Reshaping a minibinder against a Zf-HC2 domain-containing protein

The starting design is a 91-residue minibinder whose four helices sit against two helical regions of its target and the loop between them. The target is a Zf-HC2 domain-containing protein from Acidimicrobiia. Nothing here was measured; every structure and outcome is a computed prediction.

Target sequence: MSVKKMNCREVGRRLQTYLDGELTDDRIEAIKQHLDACSRCGLEADVFNQIKADLAGISPTPDAAALRRLREFTEQIAQNASSQTP

Starting binder sequence: SSESLEEVVEALQKLIGALEAKEDGKISKKKLIKALLGVKKFFSKNPGKVSKEVLKKIQKALKELEEDPVFAKAFSKLMAVLEDAIAKAPQ

The two are predicted to dock like this:
Amino acid sequence: MSVKKMNCREVGRRLQTYLDGELTDDRIEAIKQHLDACSRCGLEADVFNQIKADLAGISPTPDAAALRRLREFTEQIAQNASSQTP
Amino acid sequence: SSESLEEVVEALQKLIGALEAKEDGKISKKKLIKALLGVKKFFSKNPGKVSKEVLKKIQKALKELEEDPVFAKAFSKLMAVLEDAIAKAPQ
Repeated sequence: MSVKKMNCREVGRRLQTYLDGELTDDRIEAIKQHLDACSRCGLEADVFNQIKADLAGISPTPDAAALRRLREFTEQIAQNASSQTP
Repeated sequence: SSESLEEVVEALQKLIGALEAKEDGKISKKKLIKALLGVKKFFSKNPGKVSKEVLKKIQKALKELEEDPVFAKAFSKLMAVLEDAIAKAPQ
């Protein structure tokens, strides 16, 4: 019996739960096969695990001024996108 | 296009929300990882959908967060994808 093939979007939606070991349905084998066959999704899984490891044991506190500037810029982009919508 | 601008805004808002949200006085690492991957995925998928000027401004804002050593490694993969997107983006 062949495992049902999953596309990159379906795998990406479930990737974090899969990598945390919390996925419990029959898609586990299909995700494993996709990560082995698709280099882009495999690299994304590797990046996920690297970021998870980099944040382990650390309680990050972002610079408040930097975060405020990102929020203000994001709001400016959002205003421009809304003003161009019919 | 305005659809691409809406997508990048949504990804950045999720990242900002993850950085602002506190669970037990701490940032949720799960939410932060998901948000970082979401922003990275946008830039990987849509390198020509946002102007080079907008991408450079996003890069500058994210670099200010990356200067914190706690975030430097976690953001480095995102910043690499963003540099590639800037190189491919239209003026």

Binder helices 1 and 3 hold the target helix carrying L67, L70, F73 and I77. Helix 2 covers a hydrophobic patch formed by target V47, F48, I51 and L55, while helix 4 reaches the target loop at P60 and P62. Every substitution is in the binder, and each variant is compared with the reference, the best design up to that point.

What does L36I do in helix 2? It is expected to enhance affinity, and it becomes the reference. Both side chains rest against target I51, so the contacts alone do not explain the gain. Isoleucine branches closer to the backbone and may simply fit this spot more neatly.

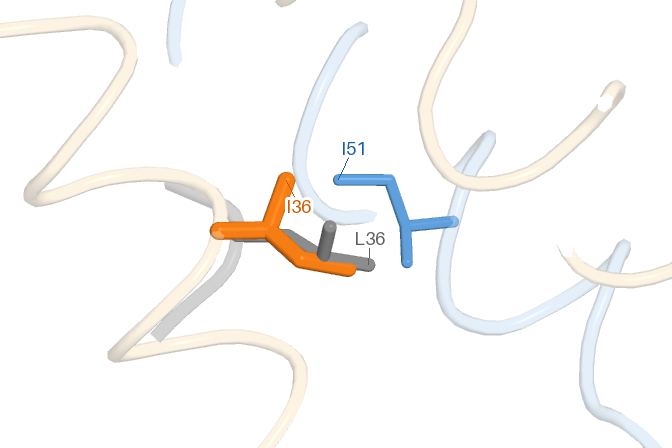
L36I beside target I51, with the old side chain in gray, the new one in orange and the target in blue. Dashes in these pictures mark polar contacts in a single prediction; a bond that most other predictions lack is treated as absent in the text.

How does I27F/L65V/F71Y fare? It comes out behind in the prediction and is dropped. Loop residue 27 moves from target P60 to S59, and the shorter V65 only grazes target A66 and L67. In helix 4, Y71 hydrogen-bonds to the backbone of target P60 but gives up T61. Although new contacts form elsewhere, binder I16 and E20 also leave target L67. Looser packing around that leucine may be the cost, but no single substitution can be blamed.

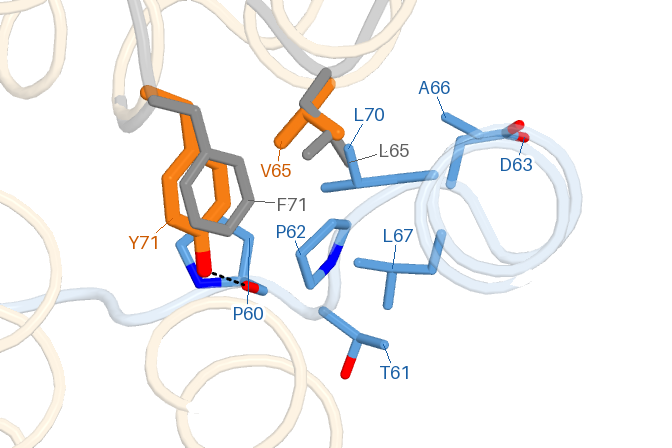
F71Y and L65V with target P60 through D63, A66, L67 and L70.

What follows from I33M in helix 2? Predicted affinity decreases sharply, and the reference keeps I33. Methionine retains the contacts with target F48, I51 and K52 and extends to Q16. Reaching further need not mean fitting better: the longer, more flexible chain may crowd this site.

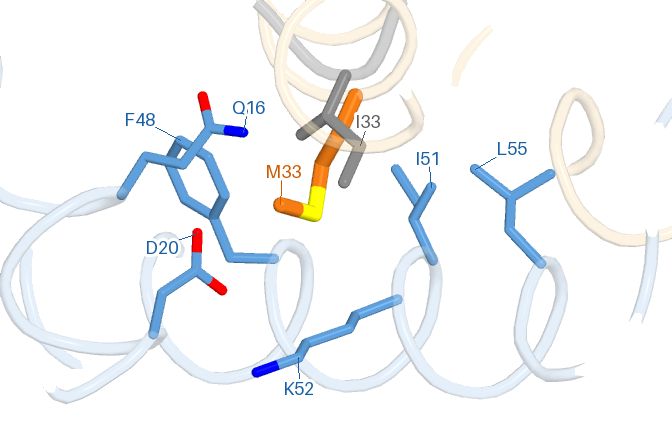
I33M among target Q16, D20, F48, I51, K52 and L55.

And what of V9L/I33M/A74N? This variant is expected to hurt greatly and is discarded. In the reference, binder V9 meets target I77 and A78, I33 sits on the hydrophobic patch, and A74 skims its edge. The variant cannot be placed reliably on the target, so its contacts are unknown. I33M is unfavorable alone and could suffice, leaving the other substitutions unjudged.

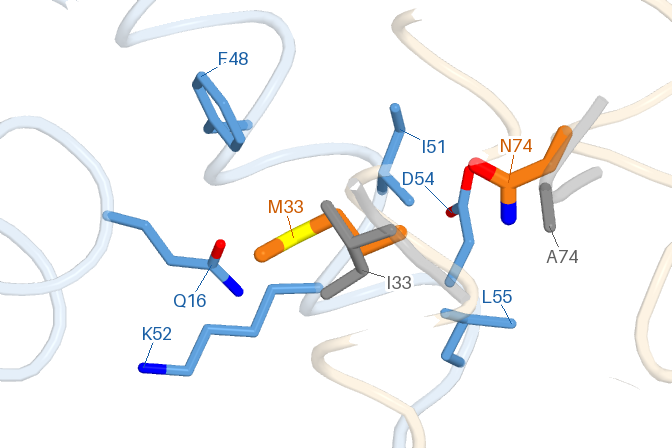
I33M and A74N with target Q16, F48, I51, K52, D54 and L55.

What happens with K29N/I33T/F71L? Predicted affinity increases, and all three substitutions enter the reference. N29 keeps a hydrogen bond to the backbone of target L55 but loses that to I58. T33 holds target F48 and I51 without K52, and L71 holds target P60 and P62 without T61. Meanwhile binder D68 settles against target P60 and bonds to the T61 backbone, and binder A74 meets target L55. Smaller side chains may let the surfaces approach more closely, though the gain belongs to the set.

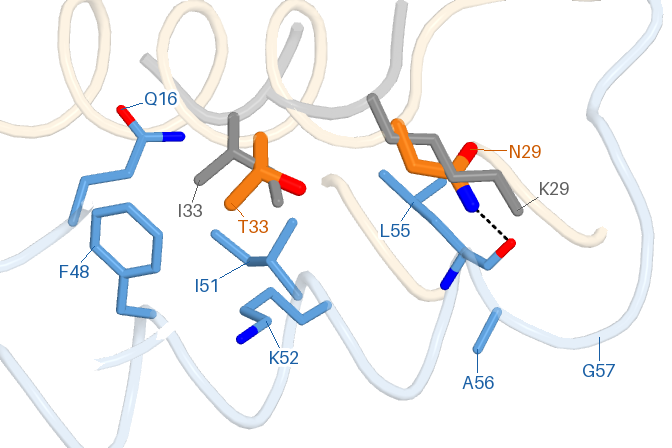
I33T and K29N near target Q16, F48, I51, K52 and L55 through G57.

Does E64Q in helix 3 make a difference? Predicted affinity is essentially unchanged, so E64 stays. Its salt bridge with target R69 becomes a hydrogen bond from the neutral amide, which suggests that a polar partner serves about as well as a charged one.

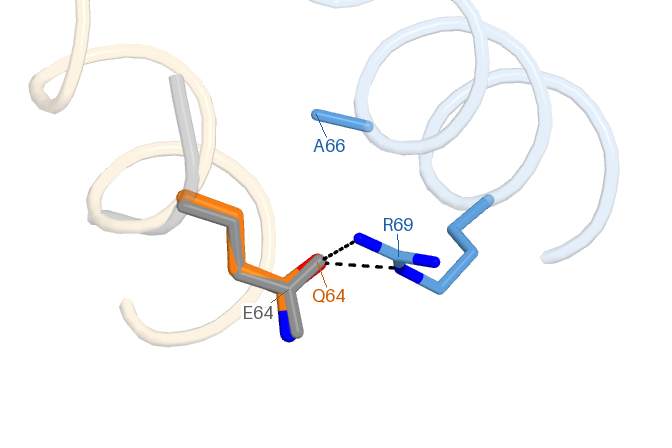
E64Q beside target A66 and R69.

How does helix 1 take V9Q? The variant comes out level in the prediction and is not kept. Valine lies against target T74, I77 and A78. Glutamine adds a hydrogen bond to the T74 backbone, but both it and binder I58 lose touch with target I77. The polar gain may offset the lost packing.

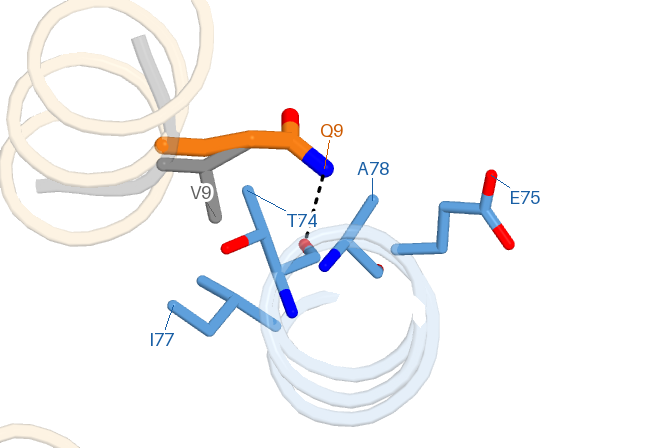
V9Q with target T74, E75, I77 and A78.

What about E6D/L12N in the same helix? It is expected neither to help nor to hurt, and the reference stands. Either acid at position 6 only brushes target A81. N12 remains against target T74 and adds a hydrogen bond to it, while binder I58 again parts from target I77. This too looks like an even trade.

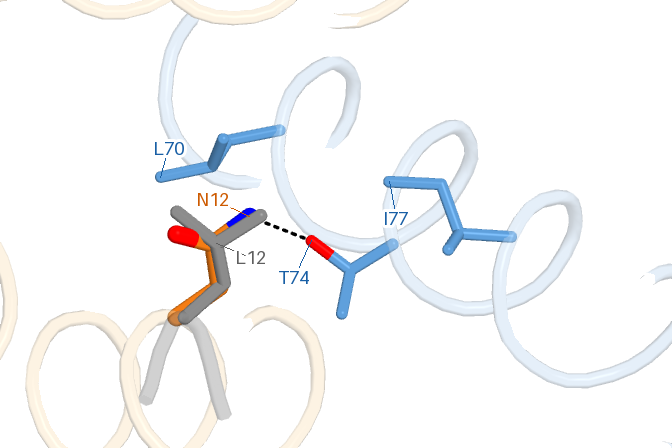
L12N near target L70, T74 and I77.

Where does E6R/L65F/D68E land? Predicted affinity holds steady, and the set is not adopted. R6 stays at the fringe near target A81. In helix 3, F65 adds target P62 and L70 to leucine's contacts with A66 and L67. The longer E68 preserves aspartate's hold on target P60 and T61, while binder V70 loses target I58. The broader contact brings no evident net benefit.

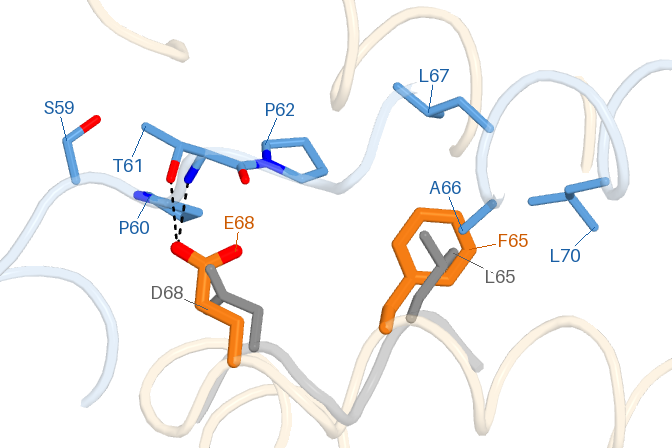
L65F and D68E with target S59 through P62, A66, L67 and L70.

What is the effect of L12K/L65I? It is expected to reduce affinity severely and is set aside. Binder L12 normally lies against target T74, and L65 against target A66 and L67, but the variant yields no trustworthy arrangement of the complex. Burying a lysine charge could be costly, as could altered branching at position 65; the two cannot be separated here.

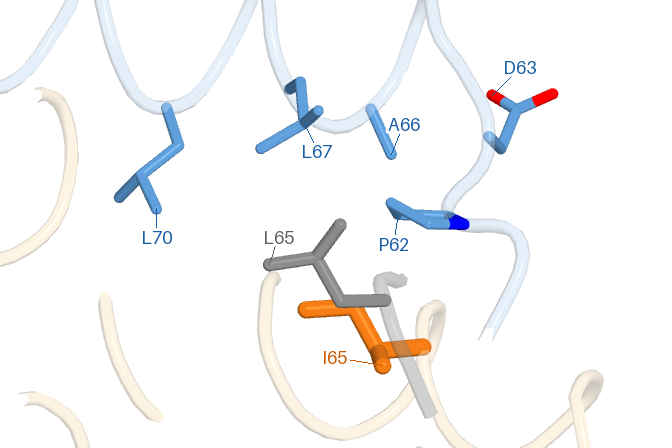
L65I, with the variant overlaid on the reference's pose, near target P62, D63, A66, L67 and L70.

What does L37F bring to helix 2? It comes out ahead in the prediction and is carried forward. Leucine touches target F48 and I51, whereas phenylalanine keeps both and spreads to Q16, E44 and V47. The broad ring probably covers surface that leucine leaves open, and it gives target F48 an aromatic neighbor.

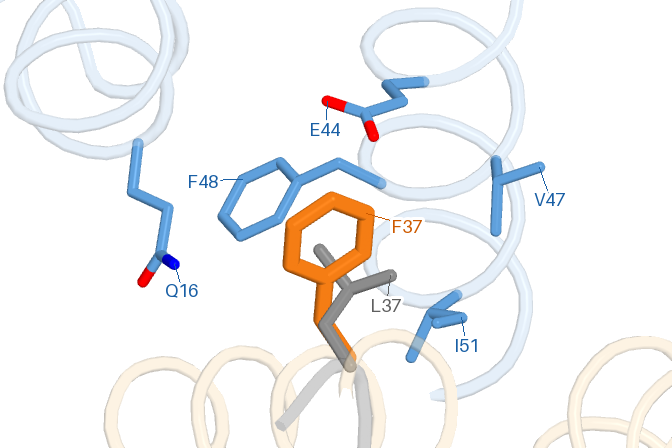
L37F among target Q16, E44, V47, F48 and I51.

Does V8L in helix 1 matter? Predicted affinity stays about the same, and V8 is retained. Both side chains make only glancing contact with target I77, so the position seems peripheral. A new contact between binder V54 and target F73 does not tip the balance.

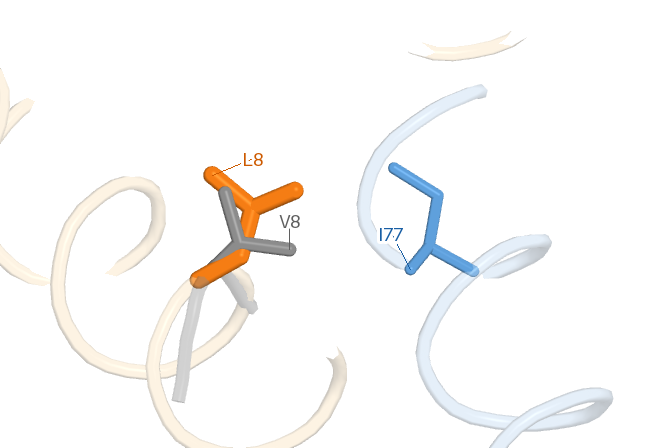
V8L beside target I77.

How does L65F behave alone? It is expected to reduce affinity, so L65 remains. The ring again adds target P62 and L70. Despite some gains elsewhere, binder I16 loses target L67, and binder D68 loses both target P60 and its bond to the T61 backbone. The ring may displace its neighbors. The earlier, neutral combination had E68, whose extra length might absorb that shift, although the reference also differed.

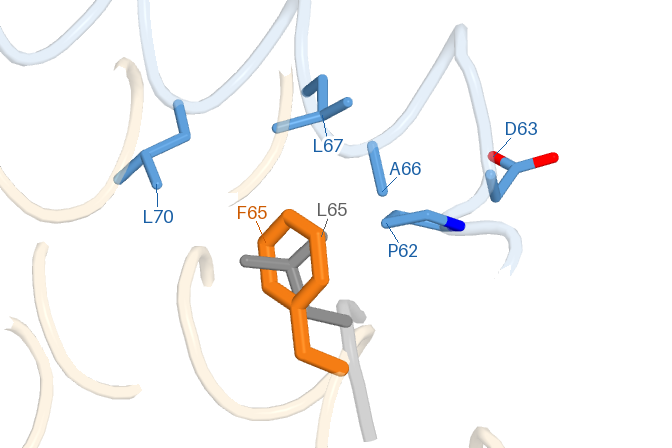
L65F with target P62, D63, A66, L67 and L70.

What comes of E6R/K34R? The pair is expected to help, and both substitutions join the reference. R6, like the glutamate before it, hardly reaches target A81. In helix 2, R34 keeps lysine's contacts with target Q16 and F48 and adds salt bridges to D20 and E22. Arginine's wide, charged tip suits neighboring acids, making this a plausible explanation, but neither substitution is tested alone.

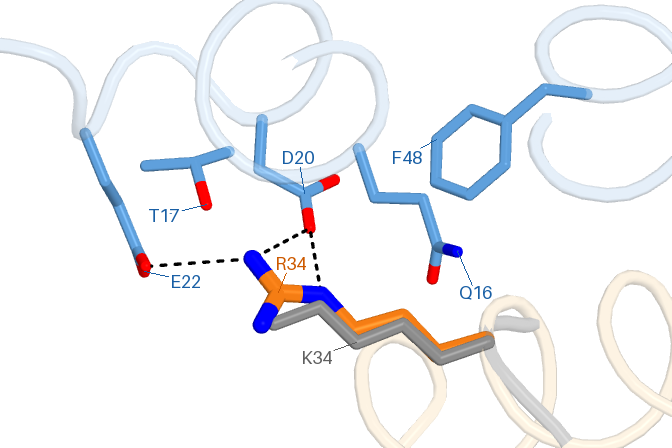
K34R with target Q16, T17, D20, E22 and F48.

What does Q13R change in helix 1? It ties with the reference in the prediction and is left out. Glutamine just skims target T74, while arginine forms a salt bridge with target E75. That pairing may be exposed enough for water to compete with it.

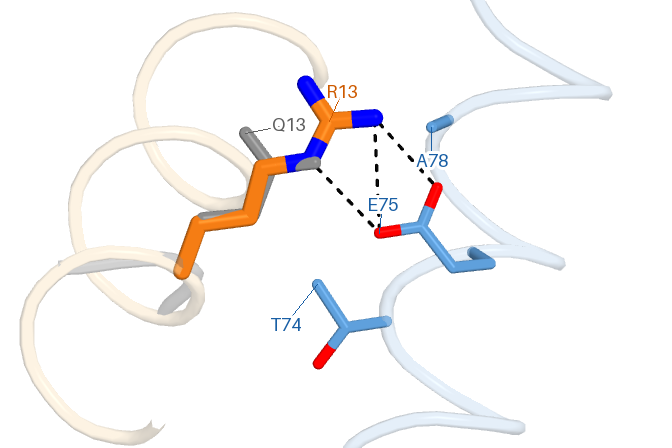
Q13R near target T74, E75 and A78.

How does helix 3 respond to A61L? No real change in affinity is expected, and A61 stays. Alanine touches target L70, and leucine extends to R69 and F73 as well. However, binder L5 and I58 both lose target I77, so packing seems to be redistributed along the target helix.

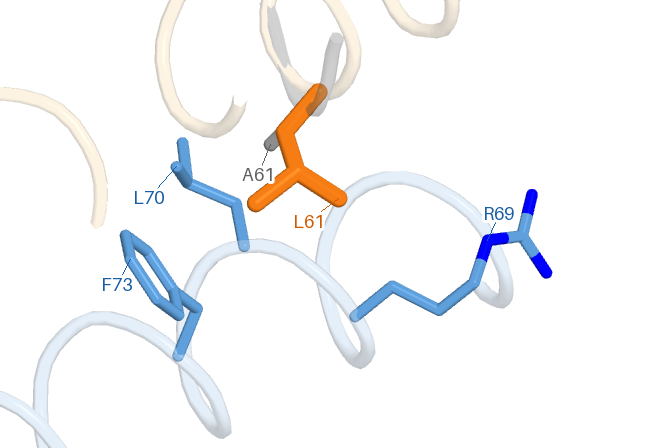
A61L against target R69, L70 and F73.

What results from F37I/E64K/A74L? It comes out far behind in the prediction and is rejected. I37 keeps target F48 and I51 but surrenders Q16, E44 and V47. K64 loses the salt bridge to target R69 and puts a like charge in its vicinity. L74 adds target D54 to its contact with L55, while helix 1 loses packing at target L67 and T74. Any of the three substitutions could contribute.

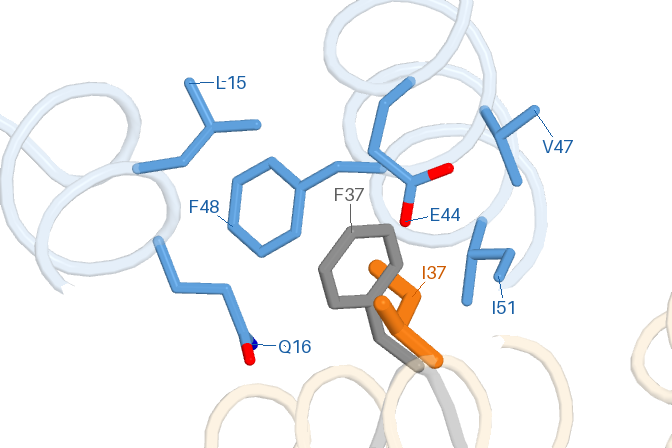
F37I with target L15, Q16, E44, V47, F48 and I51.

What does I36K do in helix 2? Predicted affinity decreases steeply, and I36 is kept. Lysine still lies against target I51, but it brings a charge to a hydrophobic site where leucine and isoleucine both fit, probably at the cost of shedding water. Nearby, the salt bridge to target E44 passes from binder K40 to K41, and further off, binder D68 leaves target P60.

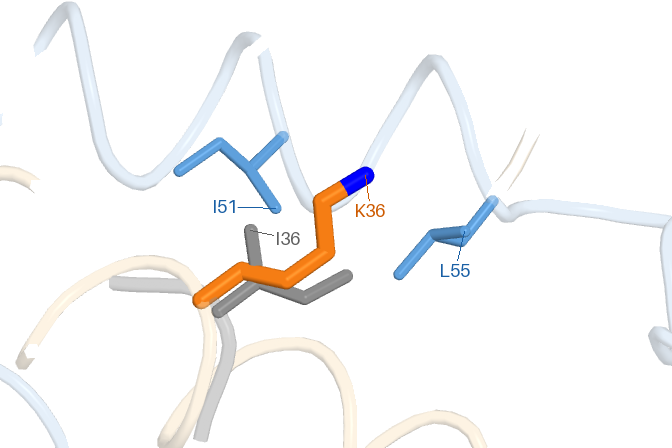
I36K beside target I51 and L55.

The best design overall carries E6R/K29N/I33T/K34R/L36I/L37F/F71L. It comes out far ahead of the starting design in the prediction, and its interface is modelled with confidence.

Final binder sequence: SSESLREVVEALQKLIGALEAKEDGKISNKKLTRAIFGVKKFFSKNPGKVSKEVLKKIQKALKELEEDPVLAKAFSKLMAVLEDAIAKAPQ

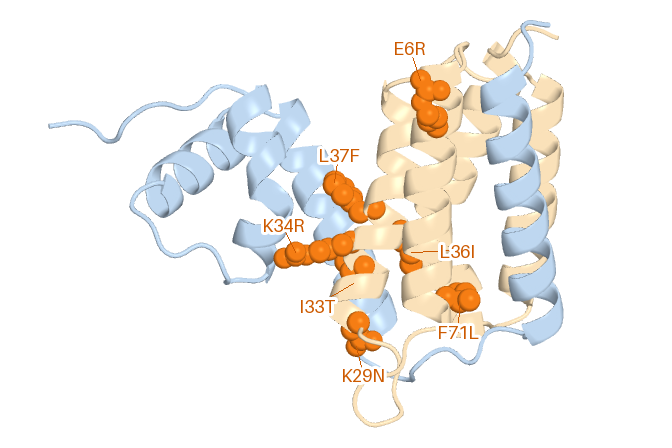
The whole final complex, with the target in pale blue, the binder in pale orange and side chains that differ from the start as orange spheres.

Against this target, the predictions favor a binder whose helix 2 closely fits the patch around target F48 and I51. The clearest preferences are isoleucine at binder position 36 and an aromatic ring at 37. Compact N29, T33 and L71 are favored as a group, and R34, facing target D20 and E22, is favored together with R6. The rest of the interface relies on hydrophobic binder residues L5, V9, I16, I58 and L65 along the target helix from A66 to A81, a polar partner at 64 for target R69, and D68 against the target loop.

The predictions disfavor methionine at binder position 33, lysine at 36 and phenylalanine alone at 65, where no variant that replaces leucine comes out ahead. Lysine at 12 is suspect, though only tested in combination. Extra polar contacts from positions 9, 12 and 13, or extra bulk at 8 and 61, offer little predicted benefit.